Student: This site on a bacterial nucleotidyltransferase is mostly helical, with acidic and basic side chains crowded around a few greasy ones. How does a binder cover the greasy parts while accommodating all that charge? We begin with a 77-residue minibinder.

The target: MKLDLSSFERALAALDRGLVRAAGAPGDEELRDACIQRFEFTFELAWKMLKRRLESDLPNPQEVDTMSYRGLIRTGAEQGLIDNVSAWFVYRDKRNLTSHTYDAAKAQEVFGVLADFARDARTLLQRLTQRGASDA

The starting binder: SSPRRRAFFSFHRRQMDLLRNDAPASEFAALAREKRRYMRDNGLEDDVLGQAGIENAEIGIPEAAESPERAEELLAQ

Tutor: We can compare each mutant with the best design so far. Every structure and every effect on binding here is computed by a prediction model, not measured.

Student: If we mutate the binder's Phe9 to Arg and His12 to Phe, do we lose affinity?

Tutor: Yes, predicted affinity falls. Phe9 lies against the target's Asp33, Thr101 and Tyr102, whereas Arg only grazes Tyr102. Phe12 still meets the target's Gln37 and Glu40 but lacks histidine's hydrogen bond to Glu40. Either loss could matter.

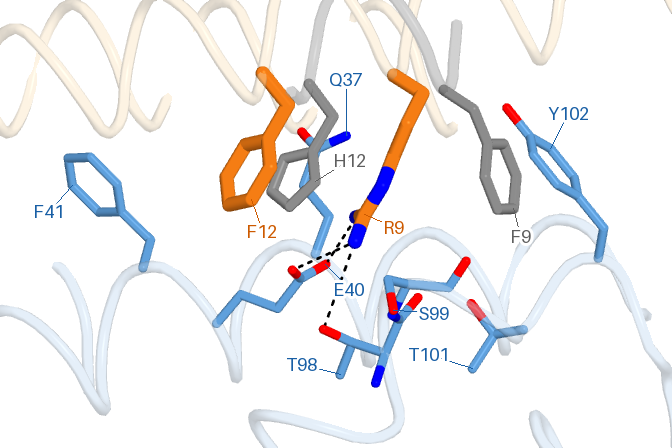
Phe9 to Arg and His12 to Phe near the target's Gln37, Glu40 and Tyr102, with old side chains gray, new ones orange and target residues blue. In every panel, a dashed line is a polar contact in that particular model; the text goes by what most predictions agree on, which may be fewer bonds.

Student: Could Ser2 to Pro with Phe9 to Leu give a tighter hold?

Tutor: No, the predicted hold is far looser. Ser2, in the opening loop, has no lasting target contact to lose. The mutant cannot be placed reliably on the target, so contacts cannot tell us which mutation is responsible.

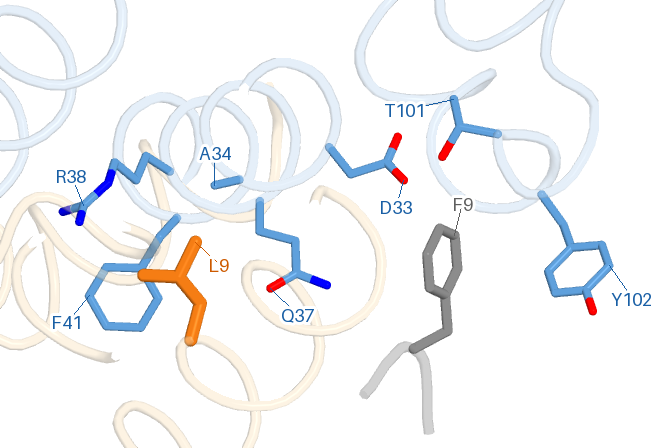
Phe9 to Leu, overlaid on the earlier design's pose, near the target's Asp33, Thr101 and Tyr102.

Student: Does Ser1 to Pro with Met16 to Asp impair binding?

Tutor: Yes, severely, in the prediction. Pro1 keeps serine's contact with the target's Tyr102. Met16, on the binder's first helix, covers the target's Glu40, Phe41 and Glu44. Asp gives that up and brings negative charge beside Glu40, despite pairing with the target's Arg95. That seems the likelier cause, though the mutations come together.

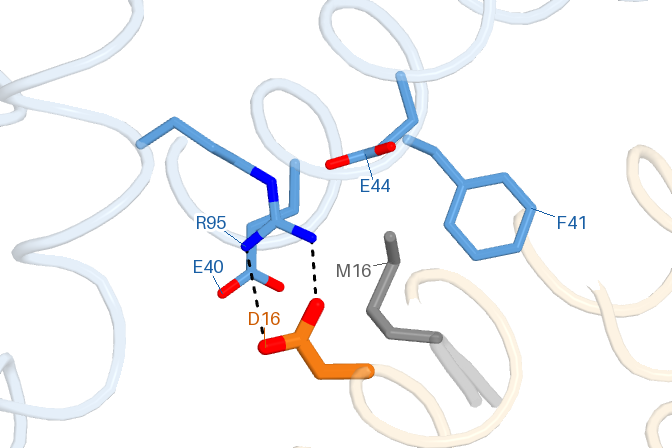
Met16 to Asp beside the target's Glu40, Phe41, Glu44 and Arg95.

Student: If we swap in Asn56 to Leu, does the binder hold on any differently?

Tutor: Yes, it is predicted to hold on far better. Asn56, on the third helix, touches only the target's Phe41, while Leu also reaches its Gln37 and Arg38. A nonpolar side chain probably suits the ring and the carbon stems of those neighbors better than an amide does. This becomes the best design so far, and Leu56 carries forward.

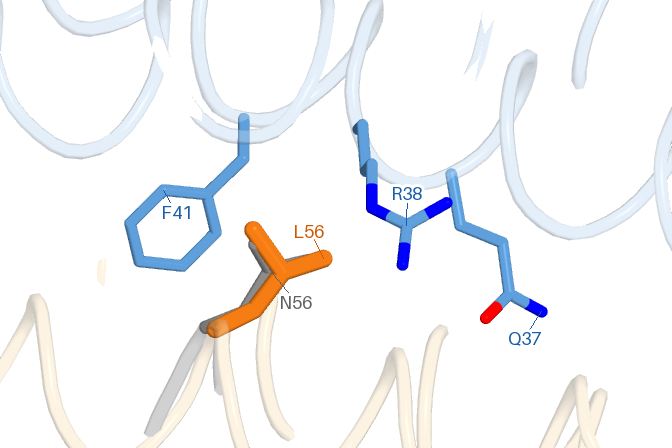
Asn56 to Leu among the target's Gln37, Arg38 and Phe41.

Student: Does His12 to Thr cost affinity?

Tutor: Yes, predicted affinity drops sharply. Thr hydrogen-bonds to the target's Gln37 but loses histidine's contact with Glu40. It may be too short to reach that acid.

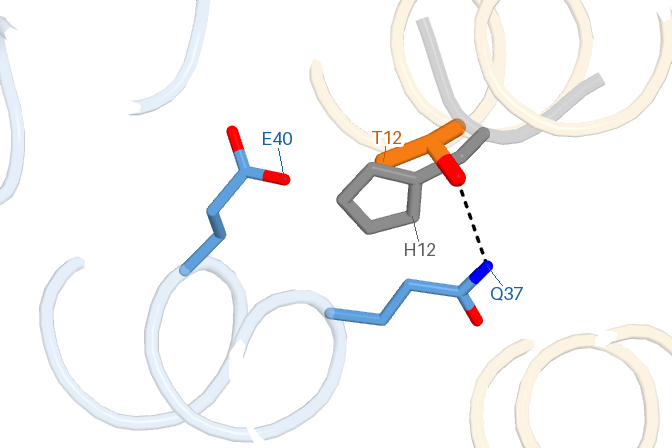
His12 to Thr near the target's Gln37 and Glu40.

Student: Could Ile59 to Leu tighten the hold?

Tutor: No, the modelled hold is looser. Ile59, on the third helix, nestles against the target's Ser7, Arg10, Ala11 and Phe41. Leu keeps the backbone hydrogen bond to Ser7 but no longer fits closely against that residue. Both are equally large and greasy, so branching probably matters.

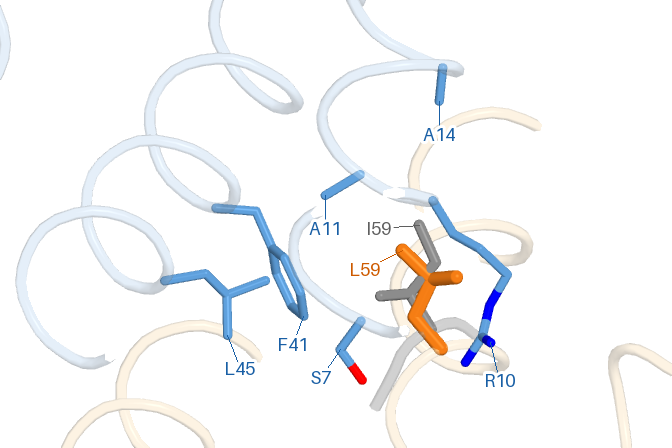
Ile59 to Leu near the target's Ser7, Arg10, Ala11 and Phe41.

Student: Does Ala65 to Asn impair binding?

Tutor: No, predicted binding is left intact. This loop position rests against the target's Arg10 either way. The mutant adds a backbone hydrogen bond there without evident benefit, so Ala stays.

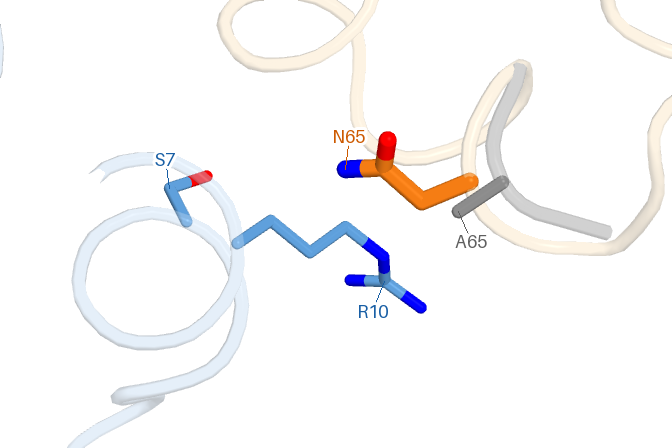
Ala65 to Asn beside the target's Ser7 and Arg10.

Student: With His12 to Tyr, does the binder hold on differently?

Tutor: Yes, it loses much of its predicted hold. Like histidine, Tyr touches the target's Gln37 and hydrogen-bonds to Glu40, although the binder's Leu49 loses contact with Gln37. The contacts hardly explain so large a drop, but evidently a hydrogen bond to Glu40 is not enough.

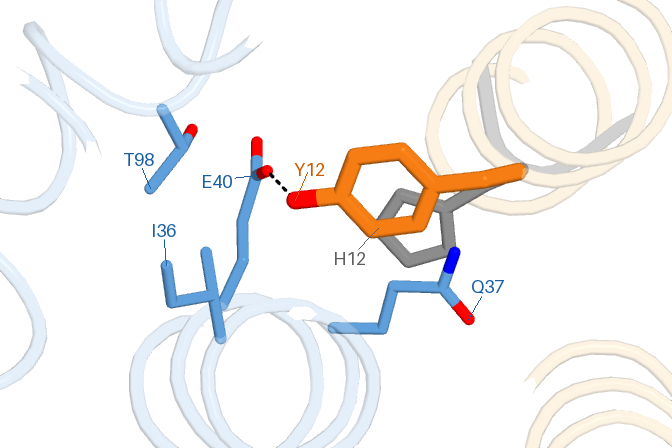
His12 to Tyr near the target's Gln37 and Glu40.

Student: If we make Arg5 to Ser and Met16 to Leu, do we lose affinity?

Tutor: Yes, computed affinity falls. Ser gives up the first-helix arginine's salt bridge to the target's Asp33 and its contacts with Thr101 and Tyr102. Leu16 still covers the target's Glu40 and Phe41 but misses Glu44. This mutant alone cannot separate those effects.

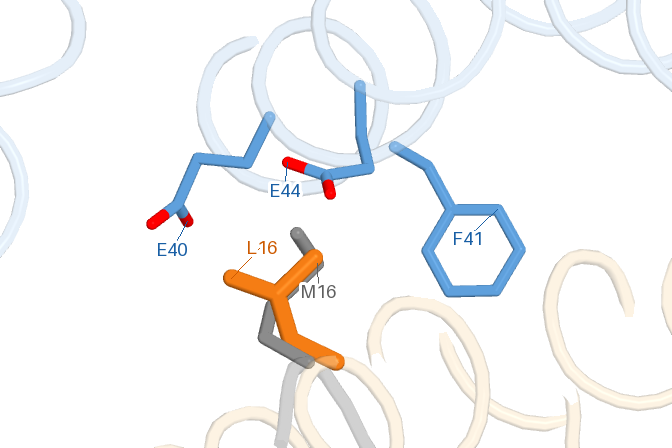
Met16 to Leu against the target's Glu40, Phe41 and Glu44.

Student: Could Arg5 to Phe with Val48 to Lys give a tighter hold?

Tutor: No, the predicted hold stays similar. Phe5 lies against the target's Asp33 and Tyr102 without the salt bridge. Lys48, on the binder's third helix, keeps valine's contacts with the target's Glu30 and Leu31 and pairs with its Asp28. The changes may offset each other or both matter little, and neither is kept.

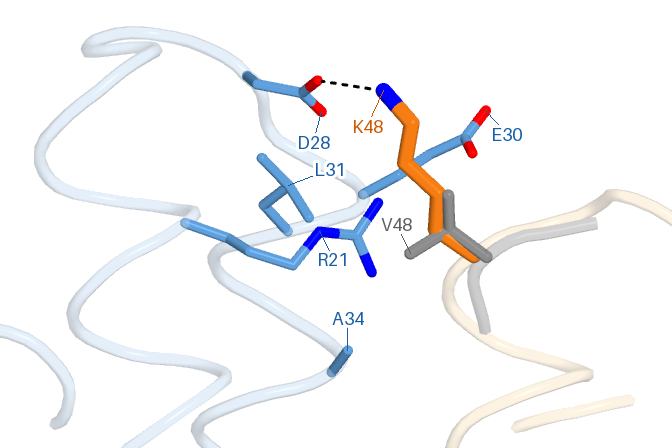
Val48 to Lys near the target's Asp28, Glu30 and Leu31.

Student: Does Gln15 to Leu with Glu63 to Leu impair binding?

Tutor: No, it improves predicted binding. Leu15, on the first helix, meets the target's Phe41 as Gln did, but with a wholly nonpolar side chain. Glu63, on the third helix, has no stable target contact, whereas Leu reaches the target's Ser7 and Leu45. Together they plausibly extend the greasy patch, though neither can be credited alone. Both join Leu56 in the best design so far.

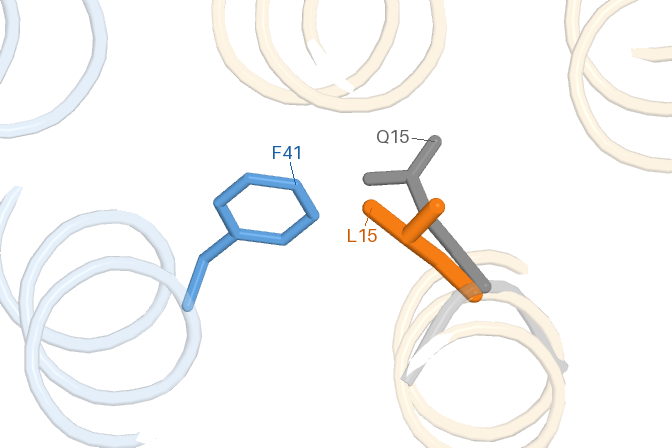
Gln15 to Leu beside the target's Phe41.

Student: If we swap in Arg5 to Leu, does the hold change?

Tutor: Not really; the prediction is much as before. Leu drops the salt bridge to the target's Asp33 and the hydrogen bonds to its Thr101 and Tyr102 backbone. It also removes a positive charge near the target's Arg32, which may compensate. Arg5 stays.

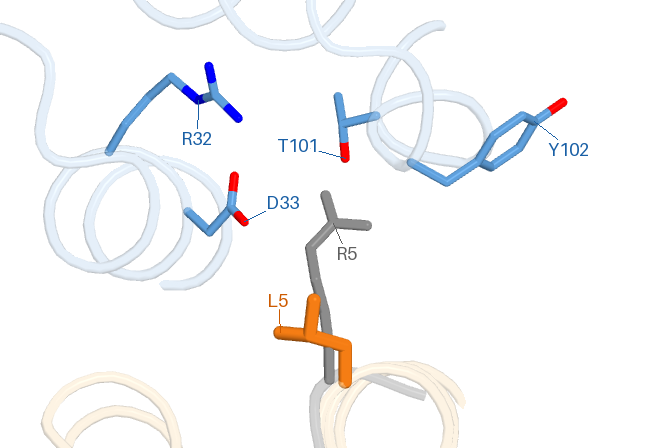
Arg5 to Leu near the target's Arg32, Asp33, Thr101 and Tyr102.

Student: Do we lose affinity with Phe9 to Ser?

Tutor: No, predicted affinity is kept. The ring's contacts with the target's Asp33 and Tyr102 vanish, and Ser replaces neither. Phe9 stays but looks dispensable here, so the earlier losses involving it may owe more to the accompanying mutations.

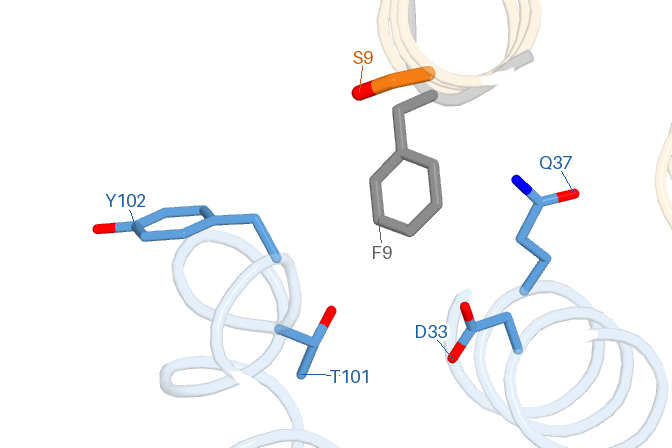
Phe9 to Ser near the target's Asp33 and Tyr102.

Student: Could Gly60 to Glu tighten the hold?

Tutor: No, a looser hold is predicted. Gly60, on the third helix, just brushes the target's Phe41, and Glu only skims its Ser7, Phe41 and Leu45. Meanwhile the binder's Ile59 loses Phe41 and its Leu63 loses Leu45. A bulky acid probably disturbs this greasy patch, despite new polar contacts elsewhere.

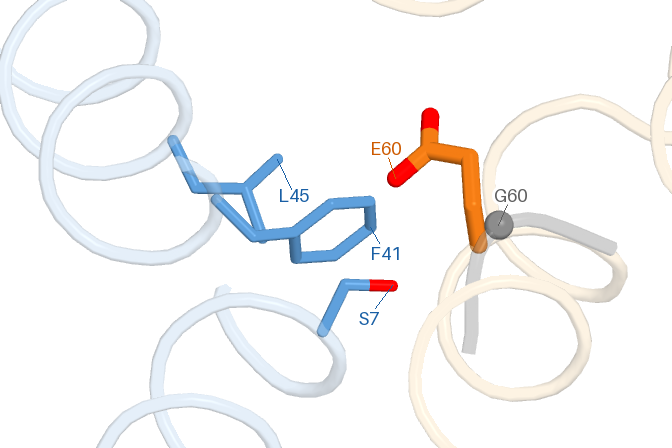
Gly60 to Glu near the target's Ser7, Phe41 and Leu45.

Student: Does Arg6 to Leu with His12 to Lys impair binding?

Tutor: No, modelled binding is about the same, and neither is kept. Leu6 gives up arginine's contact with the target's Tyr102. Lys12 still touches the target's Gln37, forms a salt bridge with Glu40 and hydrogen-bonds to the Thr98 backbone. Unlike Phe, Thr and Tyr, both Lys and His can carry positive charge, which may be what this position needs, though Lys appears only in this pair.

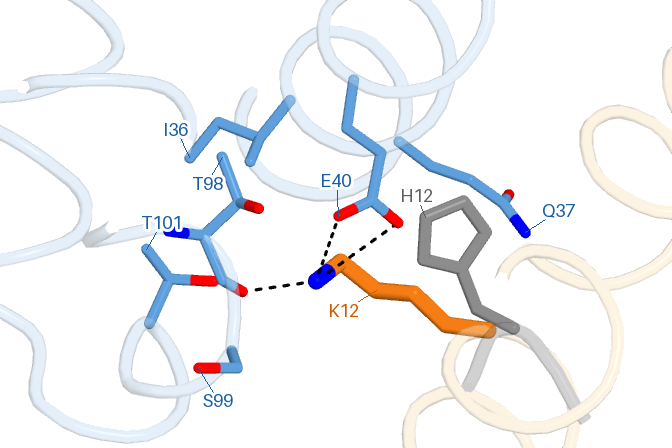
His12 to Lys near the target's Gln37, Glu40 and Thr98.

Student: With Phe9 to Tyr, does the binder hold on differently?

Tutor: Not really, according to the prediction. Tyr keeps the contact with the target's Tyr102 and hydrogen-bonds to Asp33, while the binder's Arg5 loses its hydrogen bonds to the target's backbone. This position again seems tolerant, and Phe stays.

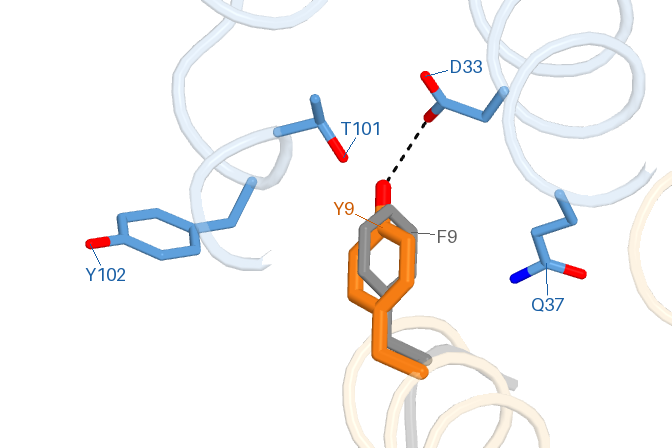
Phe9 to Tyr near the target's Asp33 and Tyr102.

Student: If we make Arg5 to Ser alone, do we lose affinity?

Tutor: No, predicted affinity holds, so the design is unchanged. Ser abandons the target's Asp33, Thr101 and Tyr102 at no apparent cost. That points to Met16 to Leu as the cause of the earlier paired loss, although the design has since gained Leu15 and Leu63.

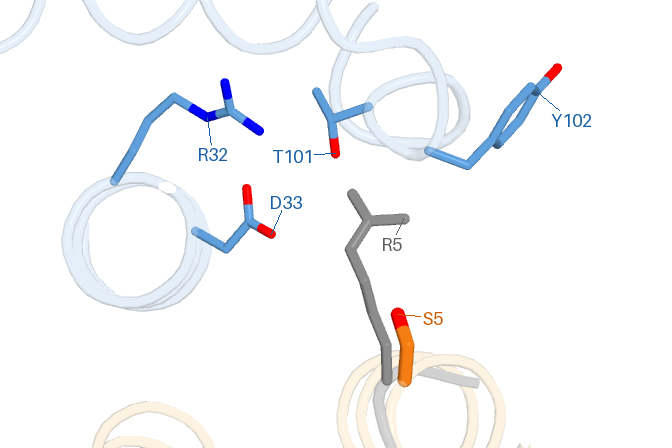
Arg5 to Ser near the target's Arg32, Asp33, Thr101 and Tyr102.

Student: Which design comes out best overall?

Tutor: The one carrying Gln15 to Leu, Asn56 to Leu and Glu63 to Leu. It is predicted to bind far better than the start, with a confidently modelled interface.

Its sequence: SSPRRRAFFSFHRRLMDLLRNDAPASEFAALAREKRRYMRDNGLEDDVLGQAGIELAEIGIPLAAESPERAEELLAQ

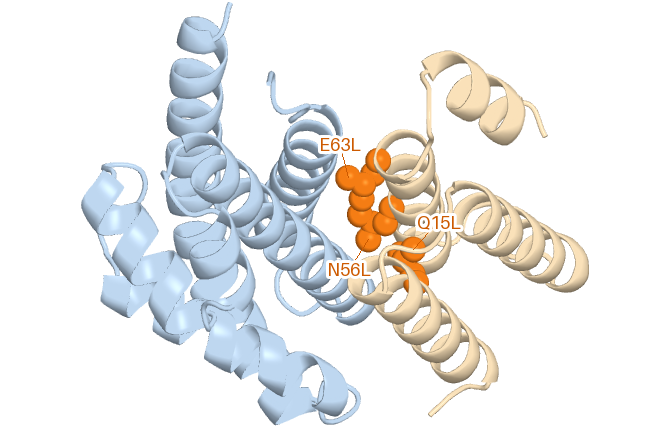
The whole final complex, with the target pale blue, the binder pale orange and the side chains that differ from the start as orange spheres.

Student: So what does this target want from a binder?

Tutor: The predictions favor nonpolar side chains around the target's Phe41 and Leu45. On the binder, Leu56 has the clearest support, Leu15 and Leu63 help as a pair, Ile beats Leu at 59, and Met16 seems worth keeping for its reach to the target's Glu44. Binder position 12, facing the target's Glu40, favors His or perhaps Lys. Positions 5 and 9, by the target's Asp33 and Tyr102, tolerate several side chains despite their many contacts. The predictions argue against Thr or Tyr at 12, Glu in place of Gly60, and probably Phe at 12 and Asp at 16.